Reshaping a minibinder for an anti-sigma factor antagonist

The target is an anti-sigma factor antagonist from a Verrucomicrobiota bacterium: MIRRRSTPAASASNYRPMRLKESHENGVVIFALSGAIDLHYTATLRSLFQSKLNERCPALIVDLSAVDFIDSTGLATLIEYHRDAGWHGGVFSLAGINPNLKAIFDVVQFDKVLAIFPTVSEAKAAIKRGQVPPYIADEPANS

The starting binder has 70 residues: NRREERFEEALRERQRAVRILNRYLRELLRAYRGGGDRRERRRYRRRFIRALIEFIELEEDIEEAEEELD

Predicted complex (target, then binder):
């Protein structure tokens, strides 16, 4: 367990509710999230992601700079979108990992699963240059 | 009835899967903080990532079961 003095684990139920602001720039959709991304809110986030899958969104950035807390279910939801968007060649990246989240992202090495940038501007630039690959399974599922 | 039983069972499986995920994440964090070598950290990380993918598949199964209750 990460030290609680500087972490959101002091009281998980006291985090701000998850909020999402959607914006669009040059064919890139940006989900600016705030608050907590945990089991309480992952169903809502999955629904918003499903909407982008249905429209075959070519590029999505999740801005985590205002996110206070994320748990395993929130991490799963991010990976799920990356994988599913790969079916239509859609690219996905994270931006703005703040200090409250850094320890979890570092130990999971989430940057080996999907692209992460310090800022949304850098993520947009990388997407424009073709430097953000879609999900590619090394071993396709047999079923 | 049968469809309701399947859906309720899937929700119970979800609760167990969340507990397993949280345990694996805690163990990964402990290995990282405890100075585990790179092979040990990689093993714990792979286990956690595999569990995340299995959880995603379970979420899909739950959605299918819920739609059948329609």
């Amino acid at each position: 367990m990460i030290r609680r003095r500087s972490t959101p684990a002091a009281s998980a139920s006291n985090y701000r509710p998850m909020r999402l602001k959607e914006s669009h720039e040059n064919g890139v959709v940006i989900f600016a999230l705030s608050g907590a991304i945990d089991l309480h809110y992952t169903a809502t986030l999955r629904s918003l992601f499903q909407s982008k899958l249905n429209e075959r969104c070519p590029a999505l950035i999740v801005d985590l700079s205002a996110v206070d807390f994320i748990d395993s279910t929130g991490l799963a939801t991010l990976i799920e979108y990356h994988r599913d968007a790969g079916w239509h060649g859609g690219v996905f990246s994270l931006a703005g990992i703040n200090p409250n989240l850094k320890a979890i992202f570092d130990v999971v090495q989430f940057d080996k699963v999907l692209a992460i940038f310090p800022t949304v501007s850098e993520a947009k630039a990388a997407i424009k240059r073709g430097q953000v690959p879609p999900y590619i399974a090394d071993e396709p599922a047999n079923s | 009835n049968r469809r309701e039983e399947r859906f309720e069972e899937a929700l119970r499986e979800r609760q167990r899967a969340v507990r397993i995920l949280n345990r694996y994440l805690r163990e990964l964090l402990r290995a990282y903080r405890g100075g585990g070598d790179r092979r040990e950290r990689r093993r714990y990380r792979r286990r956690f990532i595999r569990a995340l993918i299995e959880f995603i598949e379970l979420e899909e199964d739950i959605e299918e079961a819920e739609e059948e209750l329609d």

Two binder helices lie across a mostly helical site. There the target offers nonpolar L75, A76, I79, V107 and V108, small polar S72 and T73, and charged R46, E80, R83 and D84. Every structure and change in binding here is computed, not measured. Each step makes substitutions in the incumbent, the best binder so far.

1. Problem: Binder R45 rests against target V108 and Q109 and hydrogen-bonds to the V108 backbone, while binder E59 grazes target R46. Would the R45K+E59G variant be predicted to bind less well than the incumbent? Solution: Yes, far less well, with no reliable placement on the target. Lysine may miss arginine's hydrogen bond and glycine may destabilize the helix, but their effects are not separated.

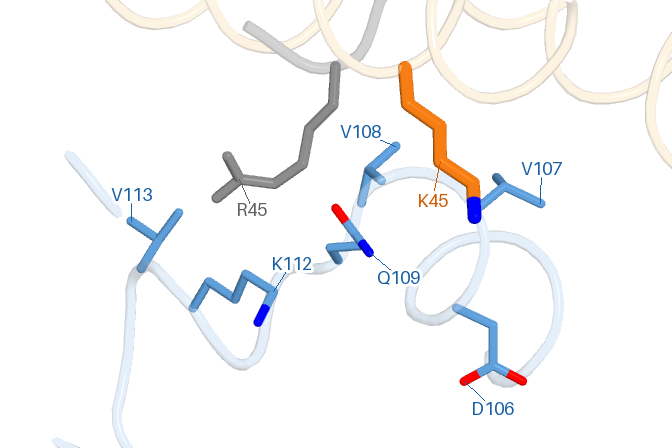
R45K near target V108 and Q109, with the old side chain gray, the new one orange and target residues blue, as in all the close-ups. In every panel, a dashed line is a polar contact in that particular model; the text follows the consensus of the predictions, so the two can differ.

2. Problem: Binder L28 touches target V107 and V108. Binder E60 forms a salt bridge with target R83 but sits near acidic E80 and D84. If we introduce L28M+E60Q, should we expect improvement? Solution: Yes, improvement is expected, and this becomes the incumbent. M28 keeps both valine contacts, Q60 brushes target R46, E80 and D84, and binder L29 gains target A103. Relief of charge repulsion may outweigh the lost salt bridge, though either substitution could contribute.

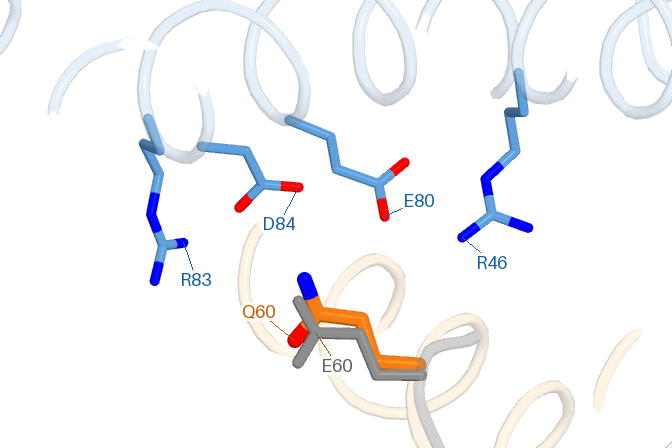
E60Q amid target R46, E80, R83 and D84.

3. Problem: Binder N22 hydrogen-bonds to target S72, and binder L52 nestles against S72, A76 and I79. Is predicted binding gained or reduced with N22T+L52Y? Solution: Greatly reduced, leaving no trustworthy pose. Tyrosine may crowd the target helix, or shorter threonine may fail to reach S72.

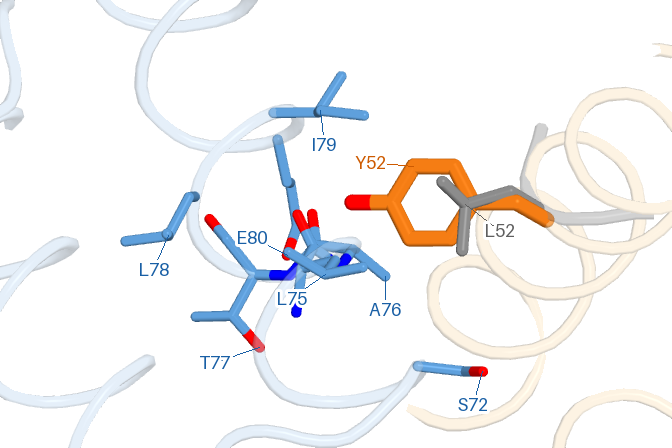
L52Y, overlaid on the earlier design's pose, by target S72, A76 and I79.

4. Problem: Binder Y32 leans on target V107, and L52 on target S72, A76 and I79. With Y32I+L52R, is modelled binding tightened or loosened? Solution: Much loosened, by the look of it, and the complex is uncertain. Burying a charge at 52 is a plausible cost, though losing the ring at 32 may also matter.

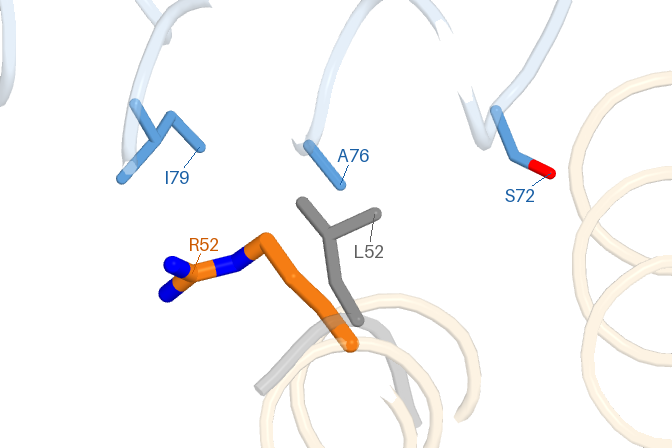
L52R facing target S72, A76 and I79.

5. Problem: Binder L11 has no lasting target contact, while L25 touches target I104. Would the L11H+L25F variant be predicted to bind less well? Solution: Yes, less well. H11 makes no lasting contact either, F25 adds target S72 and L75, and binder Q60 hydrogen-bonds to target D84. However, binder L29 loses target A103 and binder F48 loses L75, so the ring may be displacing its neighbors.

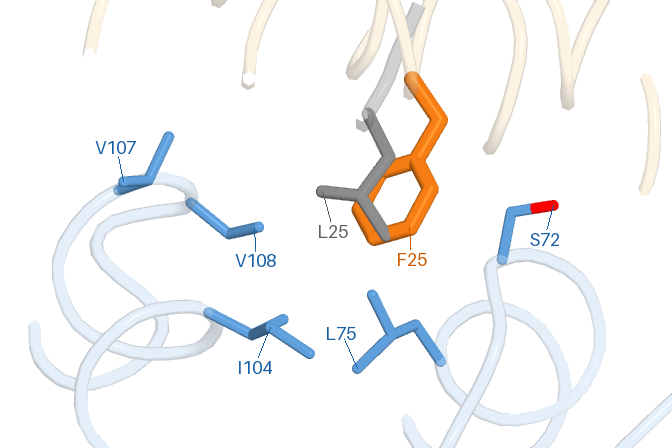
L25F beside target S72, L75 and I104.

6. Problem: Binder R45 meets target V108 and Q109, and F55 covers target T73 and A76. If we introduce R45K+F55R, should we expect improvement? Solution: No, expect a steep decline, with no dependable bound arrangement. Charged arginine probably covers this small patch poorly, although R45K may share the blame.

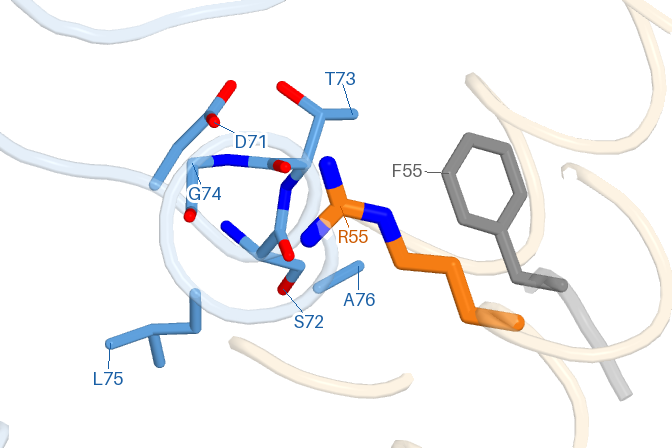
F55R, overlaid on the earlier design's pose, near target T73 and A76.

7. Problem: Binder E59 lies against target R46. Is predicted binding gained or reduced with E59S? Solution: Sharply reduced, and the binder cannot be placed with confidence. Serine, like glycine, is short, uncharged and less suited to a helix than glutamate. Losing E59 could therefore explain step 1 without any harm from R45K.

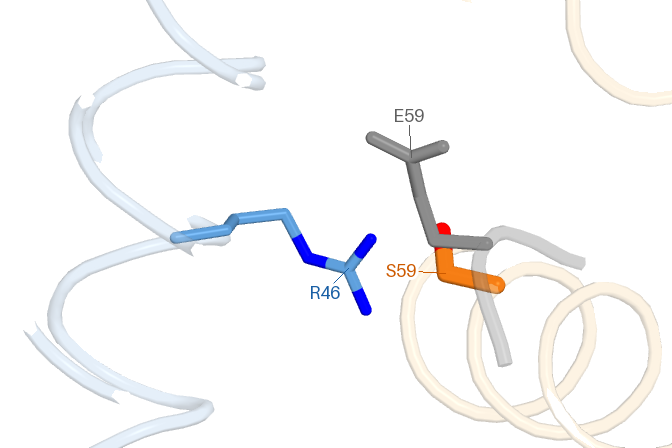
E59S opposite target R46.

8. Problem: Binder I49 only skims target V108. With I49Y, is modelled binding tightened or loosened? Solution: Tightened, by the look of it, giving a new incumbent. Y49 contacts target I79, V108 and V113 and hydrogen-bonds to the V108 backbone. Binder R45 gains a hydrogen bond to target Q109, though binder F48 loses L75. Tyrosine seems to fill unused nonpolar space while satisfying a polar backbone group.

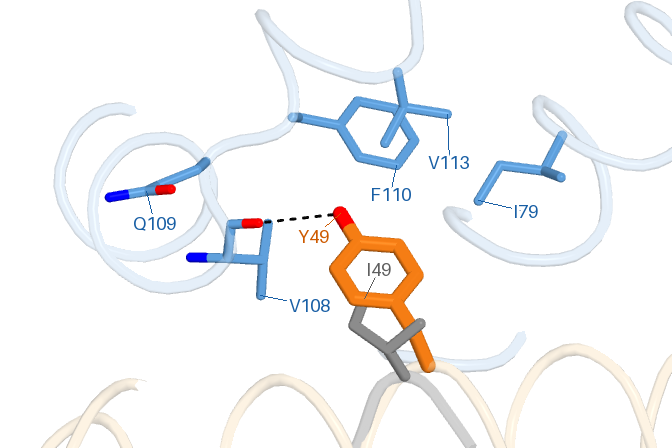
Target I79, V108 and V113 around I49Y.

9. Problem: Binder F48 sits against target S72 and V108, and L52 against target A76 and I79. Would the F48M+L52F variant be predicted to bind less well? Solution: Yes, less well. F52 adds target S72 and L75, but M48 hardly reaches its partners. Moving the ring one helical turn along apparently fits worse, though neither substitution is tested alone.

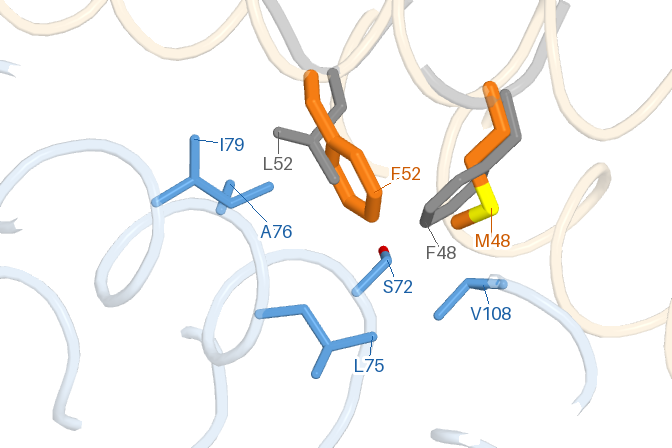
F48M+L52F with target S72, L75, A76, I79 and V108.

10. Problem: Binder N22 hydrogen-bonds to target S72, and L29 touches target A103 and V107. If we introduce N22D+L29F, should we expect improvement? Solution: Yes, improvement is expected, and the pair joins the incumbent. F29 spreads over target M1, A103, I104 and V107, while D22 just brushes target R4 and S72. Binder V18 and L52 lose target L39 and I79, respectively. Broader nonpolar coverage may explain the gain, but attraction between D22 and R4 could contribute too.

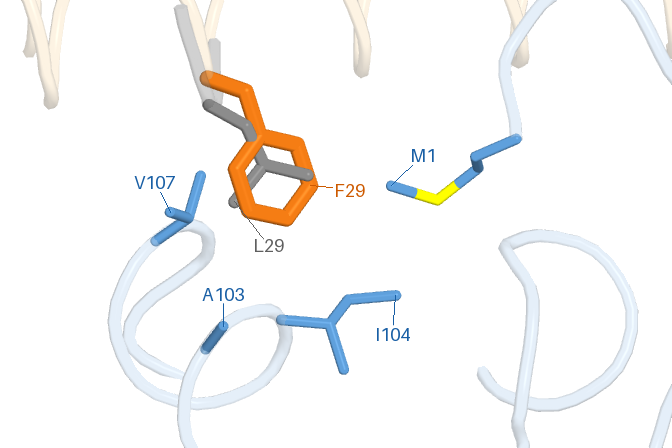
L29F against target M1, A103, I104 and V107.

11. Problem: Binder I53 makes glancing contact with target I79 and R83. Is predicted binding gained or reduced with I53D? Solution: Neither; it is essentially unchanged. D53 forms a salt bridge with R83, but binder Q60 loses its hydrogen bond to target D84, perhaps an even trade.

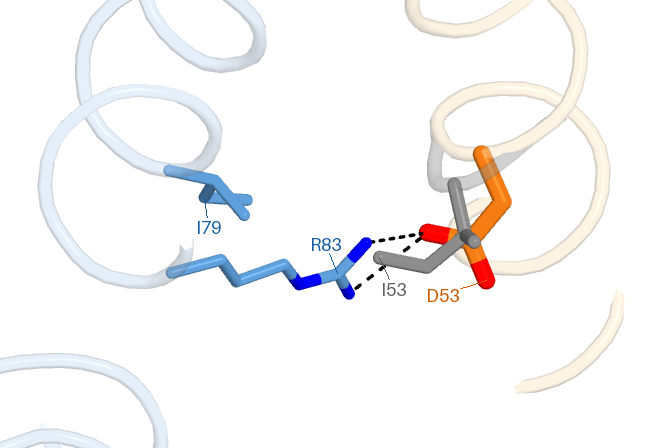
I53D near target I79 and R83.

12. Problem: Binder R45 touches target V108 and hydrogen-bonds to Q109, while F55 covers target T73 and A76. With R45F+F55N, is modelled binding tightened or loosened? Solution: Greatly loosened, by the look of it. F45 adds target V113 but cannot hydrogen-bond, and N55 scarcely meets A76. Binder D22 and L52 gain target S72 and F110, respectively, yet binder M28 loses V108, F48 loses S72, and Y49 loses its backbone hydrogen bond. The interface seems to shift, and either substitution could be responsible.

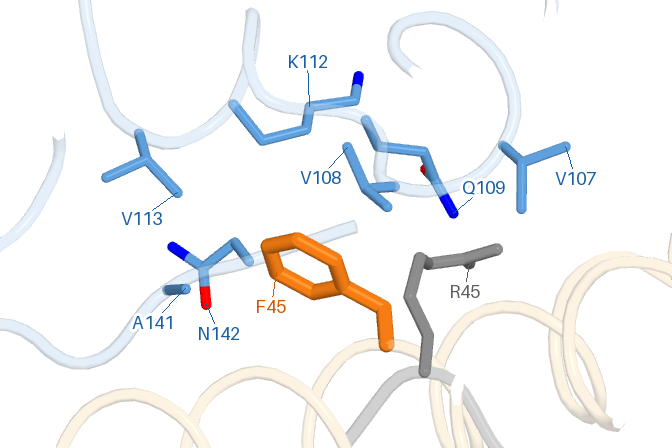
R45F beside target V108, Q109 and V113.

13. Problem: Binder Q60 hydrogen-bonds to target E80 and D84. Would the Q60R variant be predicted to bind less well? Solution: No, about as well. R60 forms salt bridges with both acids. The cost of stripping water from charges, or the nearby target arginines, may cancel any advantage.

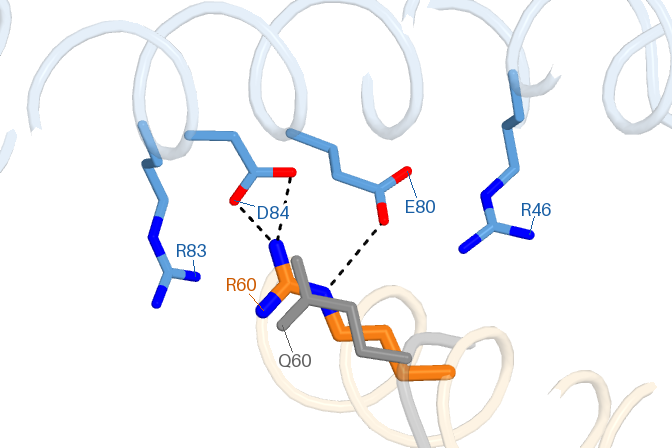
Q60R amid target R46, E80, R83 and D84.

14. Problem: Binder M28 spans target V107 and V108. If we introduce M28I, should we expect improvement? Solution: No, expect no meaningful change. I28 retains only V107, and binder Q60 loses its hydrogen bond to target D84. Position 28 apparently tolerates different nonpolar shapes.

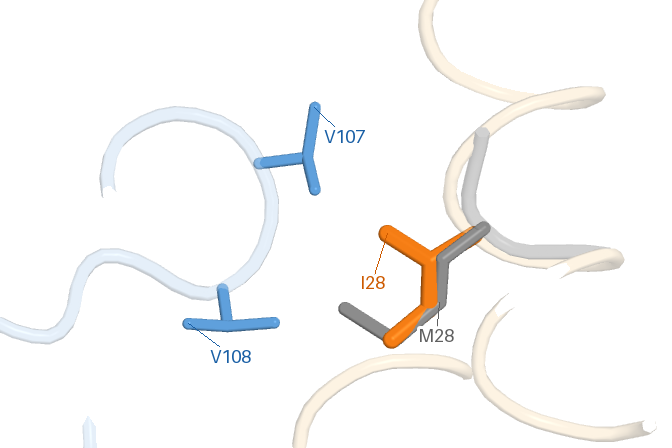
M28I by target V107 and V108.

15. Problem: Binder F48 contacts target S72, L75 and V108. Is predicted binding gained or reduced with F48Y? Solution: Neither; it stays about level. Y48 gives up L75 but hydrogen-bonds to S72. Binder R45 gains hydrogen bonds to the target backbone at V108 and Q109, while Q60 loses its bond to target D84. With the ring preserved, these exchanges seem to balance.

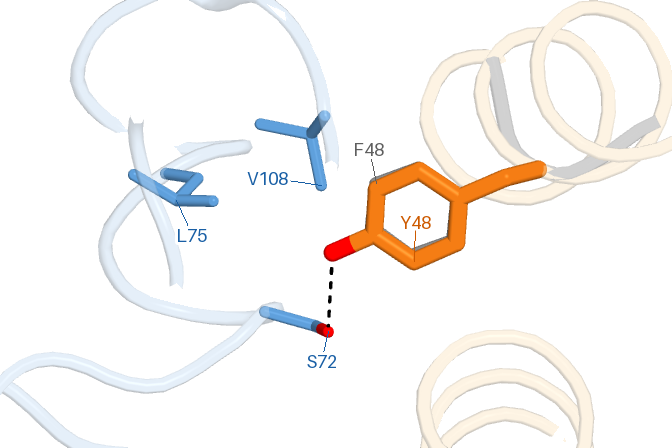
F48Y next to target S72, L75 and V108.

16. Problem: Binder R26 touches target I2. Binder Y49 lies among target I79, V108 and V113, hydrogen-bonded to the V108 backbone. With R26A+Y49E, is modelled binding tightened or loosened? Solution: Severely loosened, by the look of it, with no credible pose. Glutamate probably suits this nonpolar spot badly, though the shortened side chain at 26 may also count.

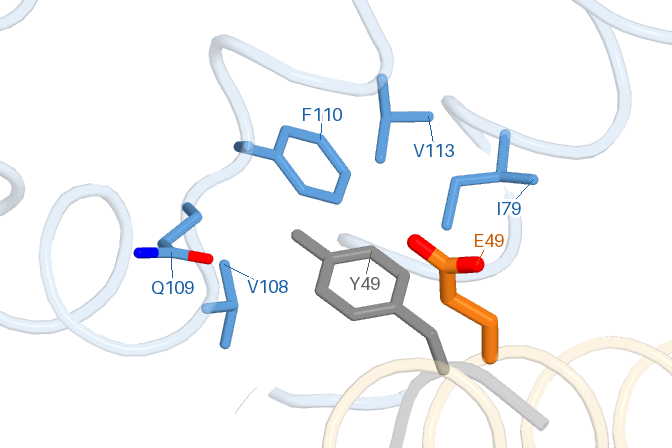
Y49E facing target I79, V108 and V113.

17. Problem: Binder E54 has no persistent target contact, and Q60 hydrogen-bonds to target E80 and D84. Would the E54D+Q60R variant be predicted to bind less well? Solution: No, about as well. R60 again forms salt bridges with both acids, and D54 remains out of contact. Comparison with step 13 suggests that E54D matters little.

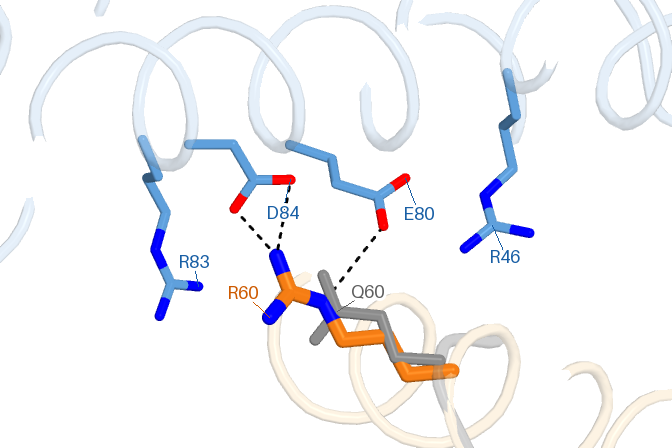
Q60R with target E80 and D84, flanked by R46 and R83.

The best design carries N22D+L28M+L29F+I49Y+E60Q. It has a confidently modelled interface and is predicted to bind far better than the start.

Its sequence is: NRREERFEEALRERQRAVRILDRYLREMFRAYRGGGDRRERRRYRRRFYRALIEFIELEQDIEEAEEELD

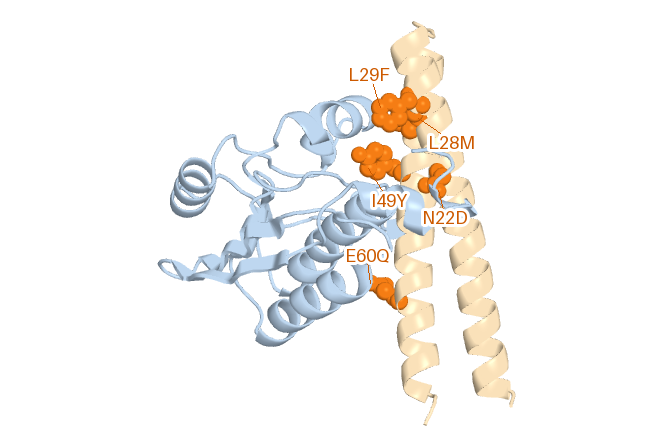
The whole final complex, target pale blue and binder pale orange, with side chains changed from the start as orange spheres.

The predictions favor a binder that covers the target's nonpolar surface with well-fitted side chains. The clearest case is tyrosine at binder 49, reaching target I79, V108 and V113 and hydrogen-bonding to the backbone. Paired substitutions also support phenylalanine at 29, over target A103, I104 and V107. Binder 48 accepts phenylalanine or tyrosine, and 28 accepts methionine or isoleucine. The favored design keeps binder L25, Y32, R45, L52 and F55, although each is replaced only alongside another change.

At the charged edge, the predictions favor keeping binder E59 beside target R46, with glutamine or arginine at 60 facing target E80 and D84. Extra salt bridges bring no clear predicted gain. They argue against short, uncharged residues at 59 and, less directly, against an acid at 60, charges at 49, 52 or 55, asparagine at 55, and rings at 25 or 52.